# Reviewing nanobody substitutions against an actinomycete acyl carrier protein

The target is an acyl carrier protein from Actinomycetes, possibly one domain of a larger chain. The site is a mostly helical surface with many charged and polar side chains, and the binder is a 122-residue nanobody.

Target sequence: MPESSDRAEVFEGLAHIISNILKIPLDRITEESRITDLALVESIKLLRIAGKMERQFGIELEDDVLFQKAPLGDIANEVVALRRAARDEQRSAA

Starting nanobody: QVQLVESGGGLVQPGGSLRLSCAASGFISDDVDMGWYRQAPGKQRELVARFLSTGFTFYADSVKGRFTISGDNAKNTVYLQMNSLKPEDTAVYYCNADEWDDEGGYEGVQYWGQGTQVTVSS

The predicted pose of the binder on its target:
């Protein structure tokens, strides 16, 4: 299904971005993970994670999305929703 | 200064294949994500594929299963193998790089190549 394939791809991309920036092995990153449980994270690194997510998925994130203590699966759901909203906005503007 | 040089575009019949290459130089950071975008006349530039510094790949839905991105981190080079080409793949293909460092802020710096024309036509 496109929706569940899109979500899995988003989560995998998110996990790779986090692994790269925080230097955490991929196998420690799951949908149940919270960024604050994975590492002590400086604000600049959270902003870099957010910037890479915005570039990768073509979205705009609210500044506080990654400062939430939500599981990464919930963050991935938000990214999927934002991608859909961005696509719909493009079609409405045409 | 950073330079991205594309090659490999051309004219090909539907169902054919092309291989694009992009060689990059001049980065000051080792945190560089590369990729390919394309733009058809009158349309917005769209993502085709990305190759992250970790080796992770990501594809637009319209090209999955037909295109393969790969890279050689030692040479700052990325490739796009395009198979089963369709007329709707006709576009200028641009190499892109995002360079990230702590002093550049959280948005990174984007670089673009000059583009290479791909035309899929009978």

All structures and rankings here are predictions, with no measured affinity behind them. Numbering runs sequentially along each chain and follows no antibody scheme.

At the start, the binder's CDR1 and CDR3 face target R48, K52 and R55, while CDR2 lies across target E9 through N20, Q56 and F57. Each mutant is built on the best design so far, called the reference, and compared with it. Substitutions are always in the binder.

## Q110E

Q110E, in CDR3, ranks level with the reference and is not kept. The glutamine rests against target R55, and the glutamate forms a salt bridge with it. Binder D98 already pairs with that arginine, so another acid may add little.

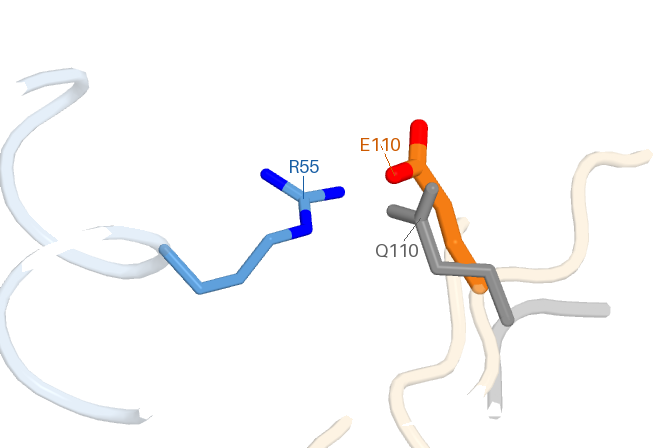
Q110E beside target R55, with the old side chain gray, the new one orange and target residues blue. In every panel, a dashed line is a polar contact in that particular model; only those that persist from model to model count as bonds in the text.

## G104Y and G108P

Together, the CDR3 substitutions G104Y and G108P rank higher and become the reference. Position 104 has no stable target contact before or after, and proline gives up G108's faint touch on target R55. Around that arginine, binder Y37 and N96 gain hydrogen bonds, Q110 loses its packing and the like-charged R50 draws near. Replacing flexible glycines may steady the loop, although neither substitution is isolated.

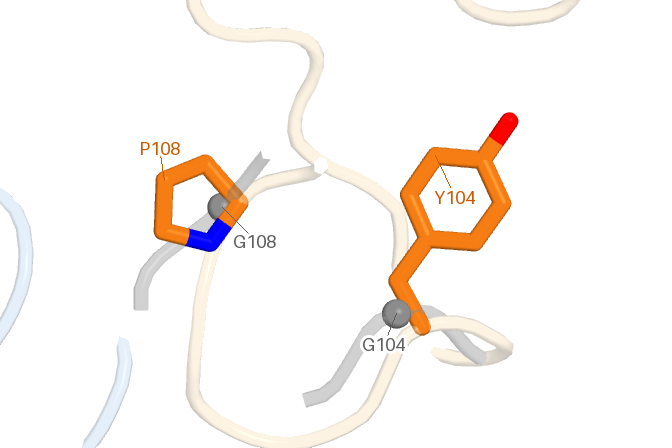
G104Y and G108P, with no target residue near enough to draw.

## D31W and S53H

Combining D31W in CDR1 with S53H in CDR2 ranks far lower. D31 forms salt bridges with target R48 and K52, while S53 only grazes target N20. The mutant has no reliable predicted placement, so its contacts cannot be read. Losing the acid is a plausible cause, but the larger residue at 53 could contribute.

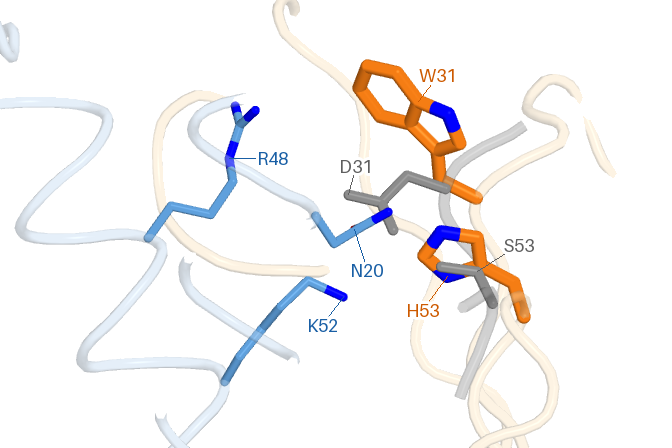
D31W and S53H with target N20, R48 and K52.

## D31S

D31S alone ranks lower. Serine merely brushes target K52, and the salt bridges to it and R48 disappear. Among other shifts, binder D102 leaves target I44. Since both a small and a large neutral replacement appear in lower-ranked mutants, this CDR1 position probably needs its negative charge.

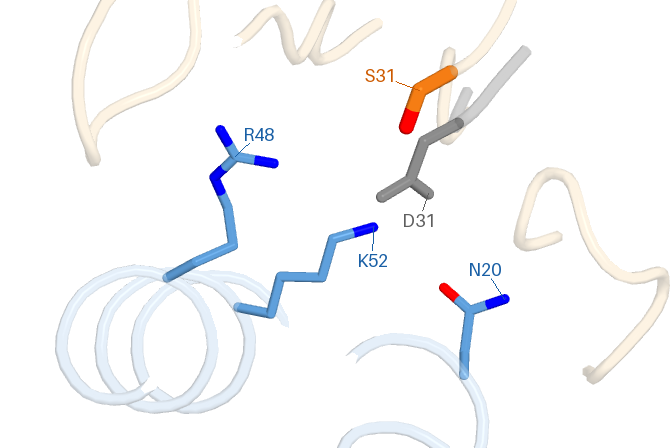
D31S with target N20, R48 and K52.

## D101N

With D101N in CDR3, the ranking holds steady and the reference stays. Aspartate and asparagine both make only marginal contact with target R48. Unlike D31, this acid has no salt bridge to lose, which may explain why its charge is dispensable.

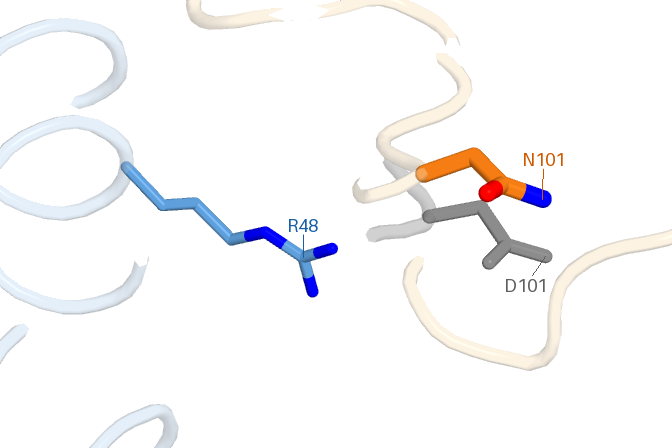
D101N beside target R48.

## Y106F

Y106F, also in CDR3, leaves the ranking essentially unchanged and is not adopted. Either ring lies against target L47, suggesting that the tyrosine hydroxyl adds little to this hydrophobic contact.

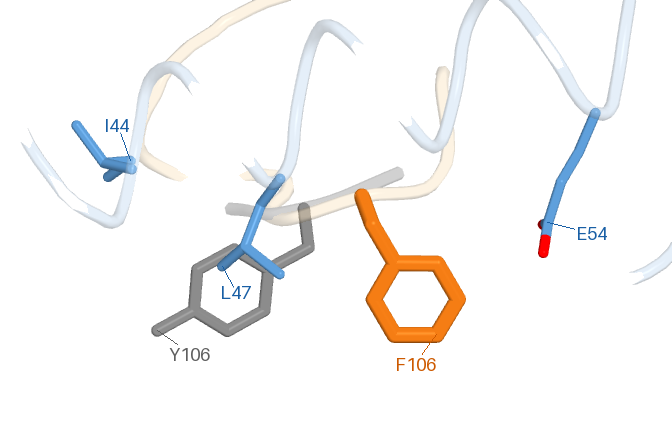
Y106F with target I44, L47 and E54.

## F58N and G105T

The mutant carrying F58N in CDR2 and G105T in CDR3 ranks higher, and both substitutions go forward. F58 lies against target E9, Q56 and R83. Asparagine keeps the E9 and Q56 contacts, trades R83 for F57, and hydrogen-bonds to both the side chain and backbone of Q56. Position 105 goes from no stable contact to grazing target R48.

Binder R50 also gains packing and a hydrogen bond to the backbone of target R55, and binder L52 reaches target I17, while D102 leaves target I44. An amide able to donate and accept hydrogen bonds suits Q56, but the gain belongs to the pair.

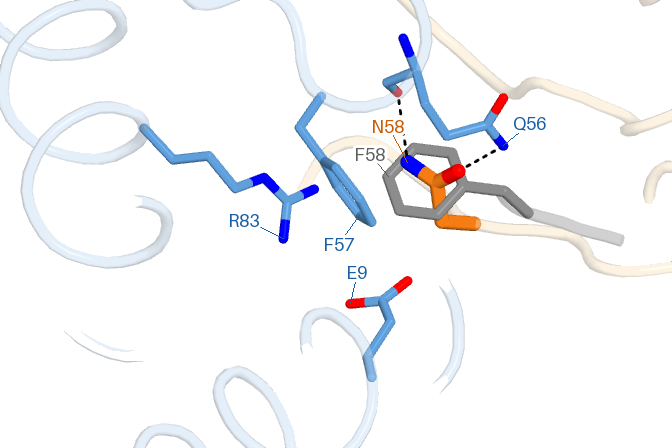
F58N with target E9, Q56, F57 and R83.

## L52I and D98Y

L52I in CDR2 with D98Y in CDR3 ranks far lower. In the reference, L52 fits against target I17 and Q56, and D98 forms a salt bridge with target R55. No dependable binding mode emerges for the mutant. Branching closer to the backbone at 52, losing the charge at 98, or both could be responsible.

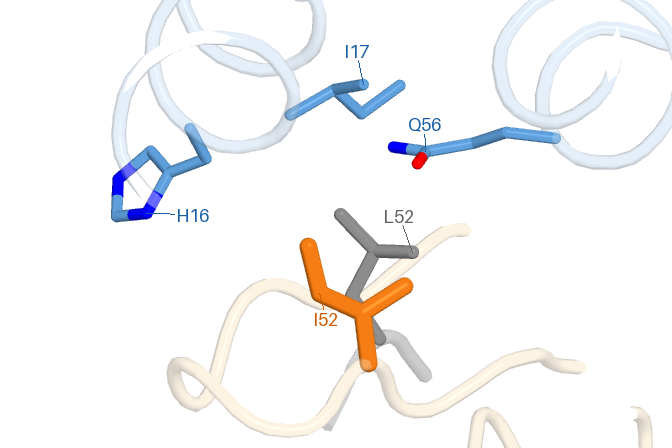
L52I with target H16, I17 and Q56.

## F56N

The ranking falls far lower with F56N in CDR2. The phenylalanine spans target E9, E12, G13, H16, Q56 and F57, whereas asparagine retains only packing with H16 and a hydrogen bond to Q56. Binder N58 also loses its E9 contact and its bond to the Q56 side chain. Target G13 has no side chain, so it probably leaves room that a broad ring fills and a small amide cannot.

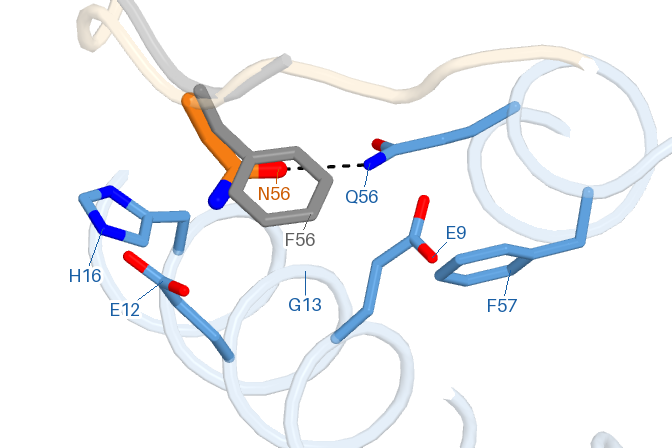
F56N with target E9, E12, G13, H16, Q56 and F57.

## Y106P

Y106P ranks about even with the reference, which is retained. The CDR3 tyrosine now covers target I44, L47 and R48, while proline only skims L47 and G51. Binder D102 and T105 move against target I44, and D102 gains a salt bridge to target K45, although binder Y59 loses its backbone bond to target R83. Neighbors seem able to compensate for the missing ring.

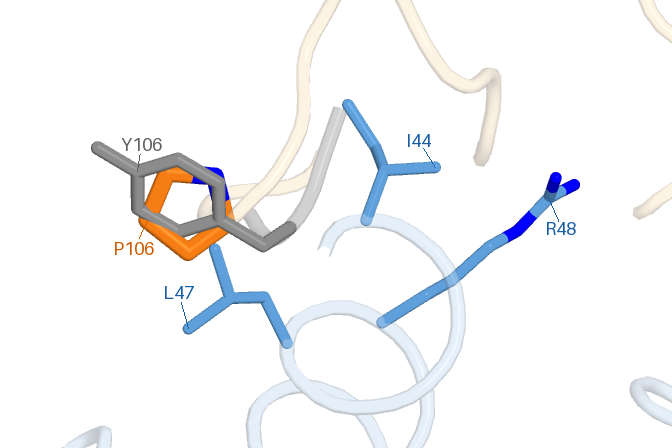
Y106P with target I44, L47 and R48.

## D33K and D101Y

Pairing D33K in CDR1 with D101Y in CDR3 ranks far lower. D33 forms a salt bridge with target K52, and D101 now bonds to target R48 through its backbone. The mutant's placement is too uncertain to interpret. A lysine facing K52 would be expected to repel it, but the added bulk at 101 is not tested separately.

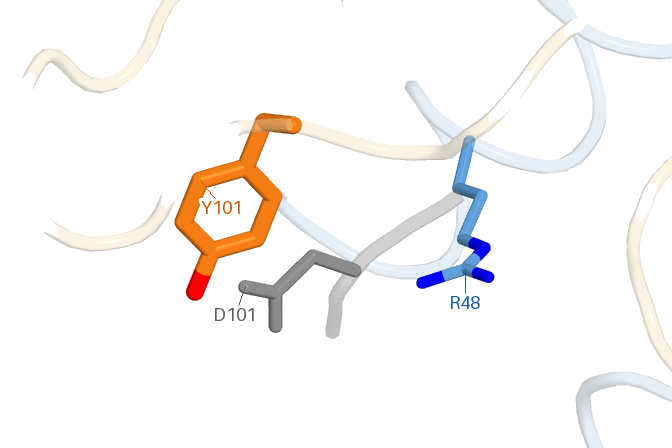
D101Y near target R48, with the mutant laid onto the earlier design's pose.

## N58V and W100T

N58V in CDR2 and W100T in CDR3 together rank far lower. N58 supplies hydrogen bonds to target Q56, while W100 lies along target R48, G51, K52 and R55 and bonds to R48 through its backbone. The prediction yields no trustworthy complex. Valine has no side-chain hydrogen bonding and threonine covers much less surface than tryptophan, so either loss could matter.

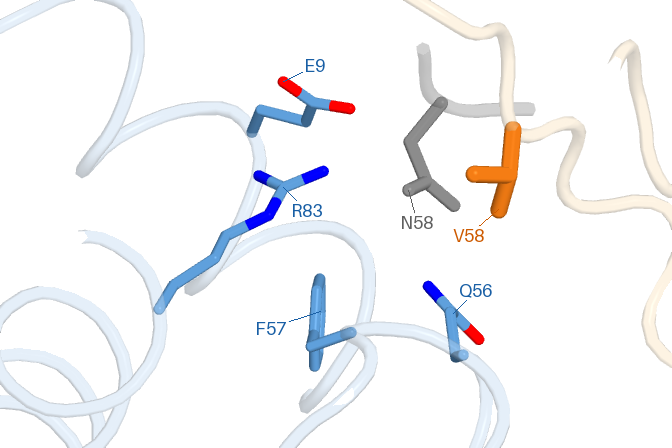
N58V with target E9, Q56, F57 and R83.

## T105E

T105E makes no real difference to the ranking and is set aside. This CDR3 position swaps a faint contact with target R48 for one with I44. No salt bridge forms, so proximity to a basic patch is apparently not enough to make an acid useful.

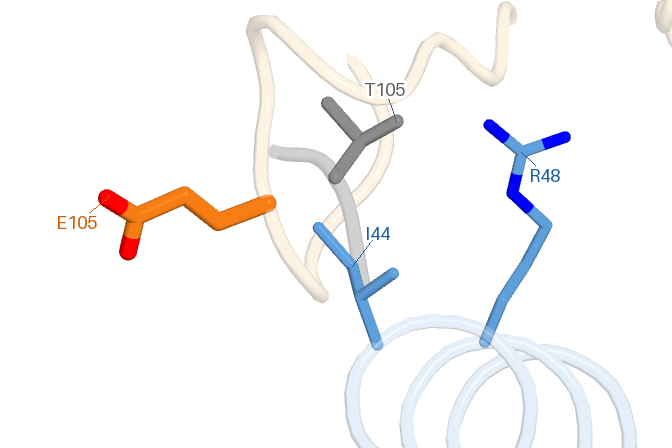
T105E with target I44 and R48.

## N58I and T105W

With N58I in CDR2 and T105W in CDR3, the design ranks lower. Isoleucine preserves packing with target E9, Q56 and F57 but loses the hydrogen bonds to Q56. Tryptophan improves on threonine's slight contact, lying against target I44 and R48 and bonding to R48 through its backbone. Elsewhere, binder T54 loses its bond to target H16, and binder F56 leaves target F57.

Lost polar contacts may outweigh the added packing. This fits every comparison at 58, although each includes another substitution.

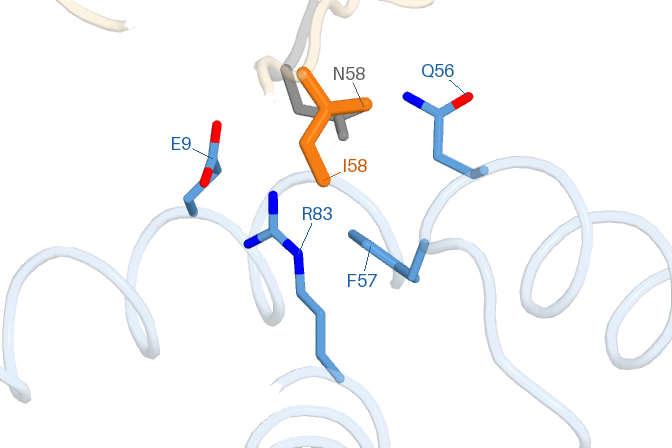
N58I with target E9, Q56, F57 and R83.

## Y59S and W100Y

Y59S in CDR2 plus W100Y in CDR3 ranks on a par with the reference and is not carried forward. The backbone at 59 keeps its bond to target R83 but loses the one to E9. Tyrosine at 100 still lies against target R48 and K52, without tryptophan's G51 and R55 contacts or its backbone bond. A smaller aromatic ring may be sufficient along these long basic side chains.

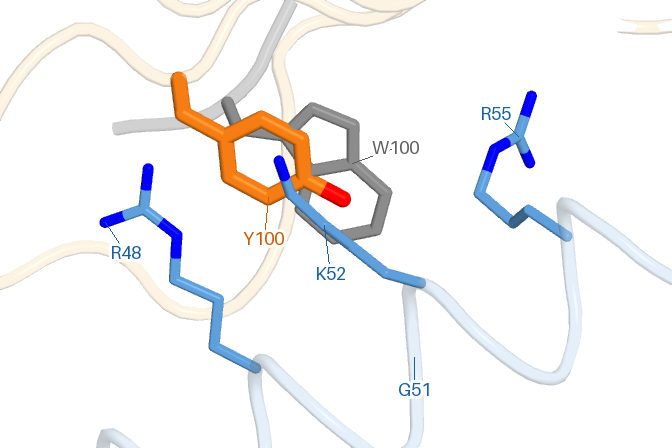
W100Y with target R48, G51, K52 and R55.

## T57Y

T57Y, in CDR2, ranks far lower. Threonine only just reaches target E9, and tyrosine makes no stable contact, yet the whole binder shifts. Its R50 loses packing with target R55 and Q56 and a hydrogen bond to Q56. Binder S53 gains a bond to target K52, and T54 settles against target H16 and I17. The bulky ring may disturb how CDR2 sits, between the interface residues F56 and N58.

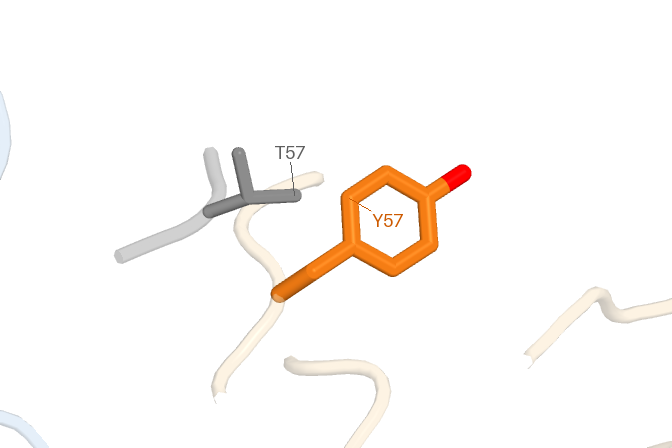
T57Y, with no target residue within drawing distance.

## T54R and D101R

Introducing T54R in CDR2 and D101R in CDR3 ranks far lower. T54 hydrogen-bonds to target H16 and rests against N20, whereas arginine only brushes S19 and N20. Position 101 loses its backbone bond to target R48 and hardly contacts it. Binder N58 and Y59 lose hydrogen bonds too. Poor fit at 54 and repulsion near R48 are both plausible, and this mutant cannot separate them.

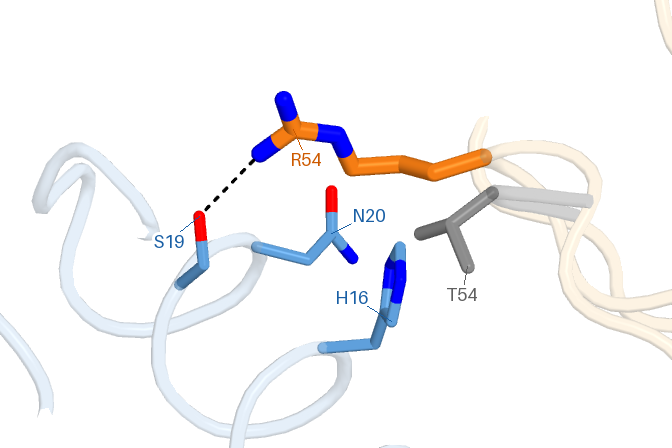
T54R with target H16, S19 and N20.

## F51Q

F51Q, in CDR2, ranks higher and becomes the reference. Both side chains make only slight contact with target Q56. Neighboring binder R50 gains a backbone hydrogen bond to Q56, while P108 loses packing with target R55. The benefit may come from a small backbone adjustment, since the substituted residue's own contacts do not explain it.

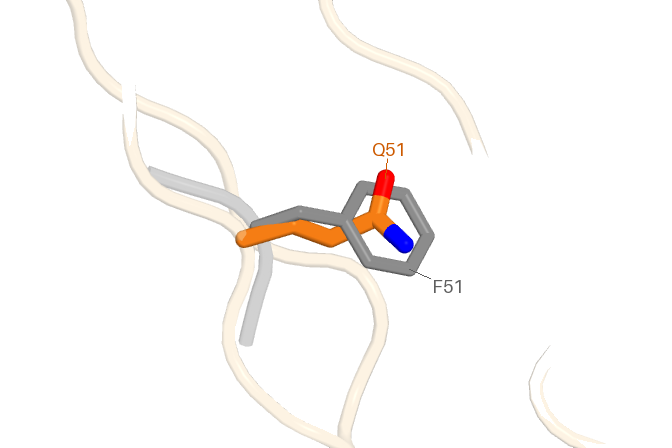
F51Q, with no target residue close enough to show.

## What the predictions favor

The best design carries F51Q, F58N, G104Y, G105T and G108P. It ranks far higher than the start and has a confidently predicted interface.

Final nanobody: QVQLVESGGGLVQPGGSLRLSCAASGFISDDVDMGWYRQAPGKQRELVARQLSTGFTNYADSVKGRFTISGDNAKNTVYLQMNSLKPEDTAVYYCNADEWDDEYTYEPVQYWGQGTQVTVSS

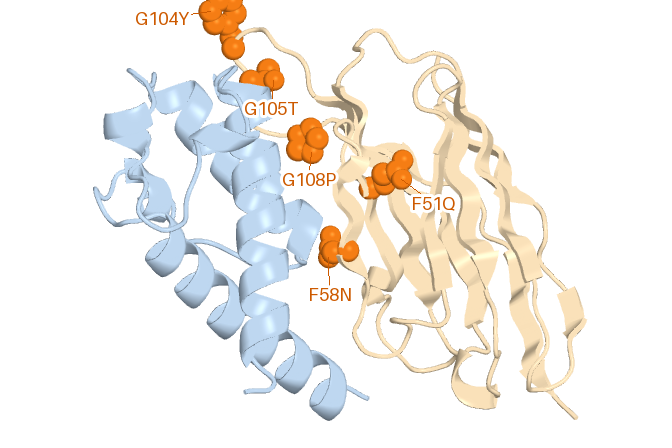
The final complex, with the target pale blue, the binder pale orange and side chains that differ from the start as orange spheres.

The predictions favor acids placed to pair directly with the target's basic patch. Binder D31 bridges R48 and K52 and has the clearest support, while D33 pairs with K52, D98 with R55 and D102 with R48. An aromatic at binder position 100, tryptophan or apparently tyrosine, lies along the same patch. Extra acids at 105 or 110 bring no gain, and position 106 is forgiving.

On the CDR2 side, the models favor a broad ring at binder position 56 over target G13 and H16. They also favor hydrogen bonds to target Q56 from binder R50 and N58, with L52 against target I17 and T54 bonded to target H16. Residues with little direct contact deserve attention too, as Q51 and the Y104/P108 pair suggest.

The clearest things to avoid are removing the charge at 31, replacing the ring at 56 with a small polar group and placing a bulky ring at 57. Evidence from paired substitutions also argues, less firmly, against hydrophobic residues at 58 and positive charges facing target R48 and K52.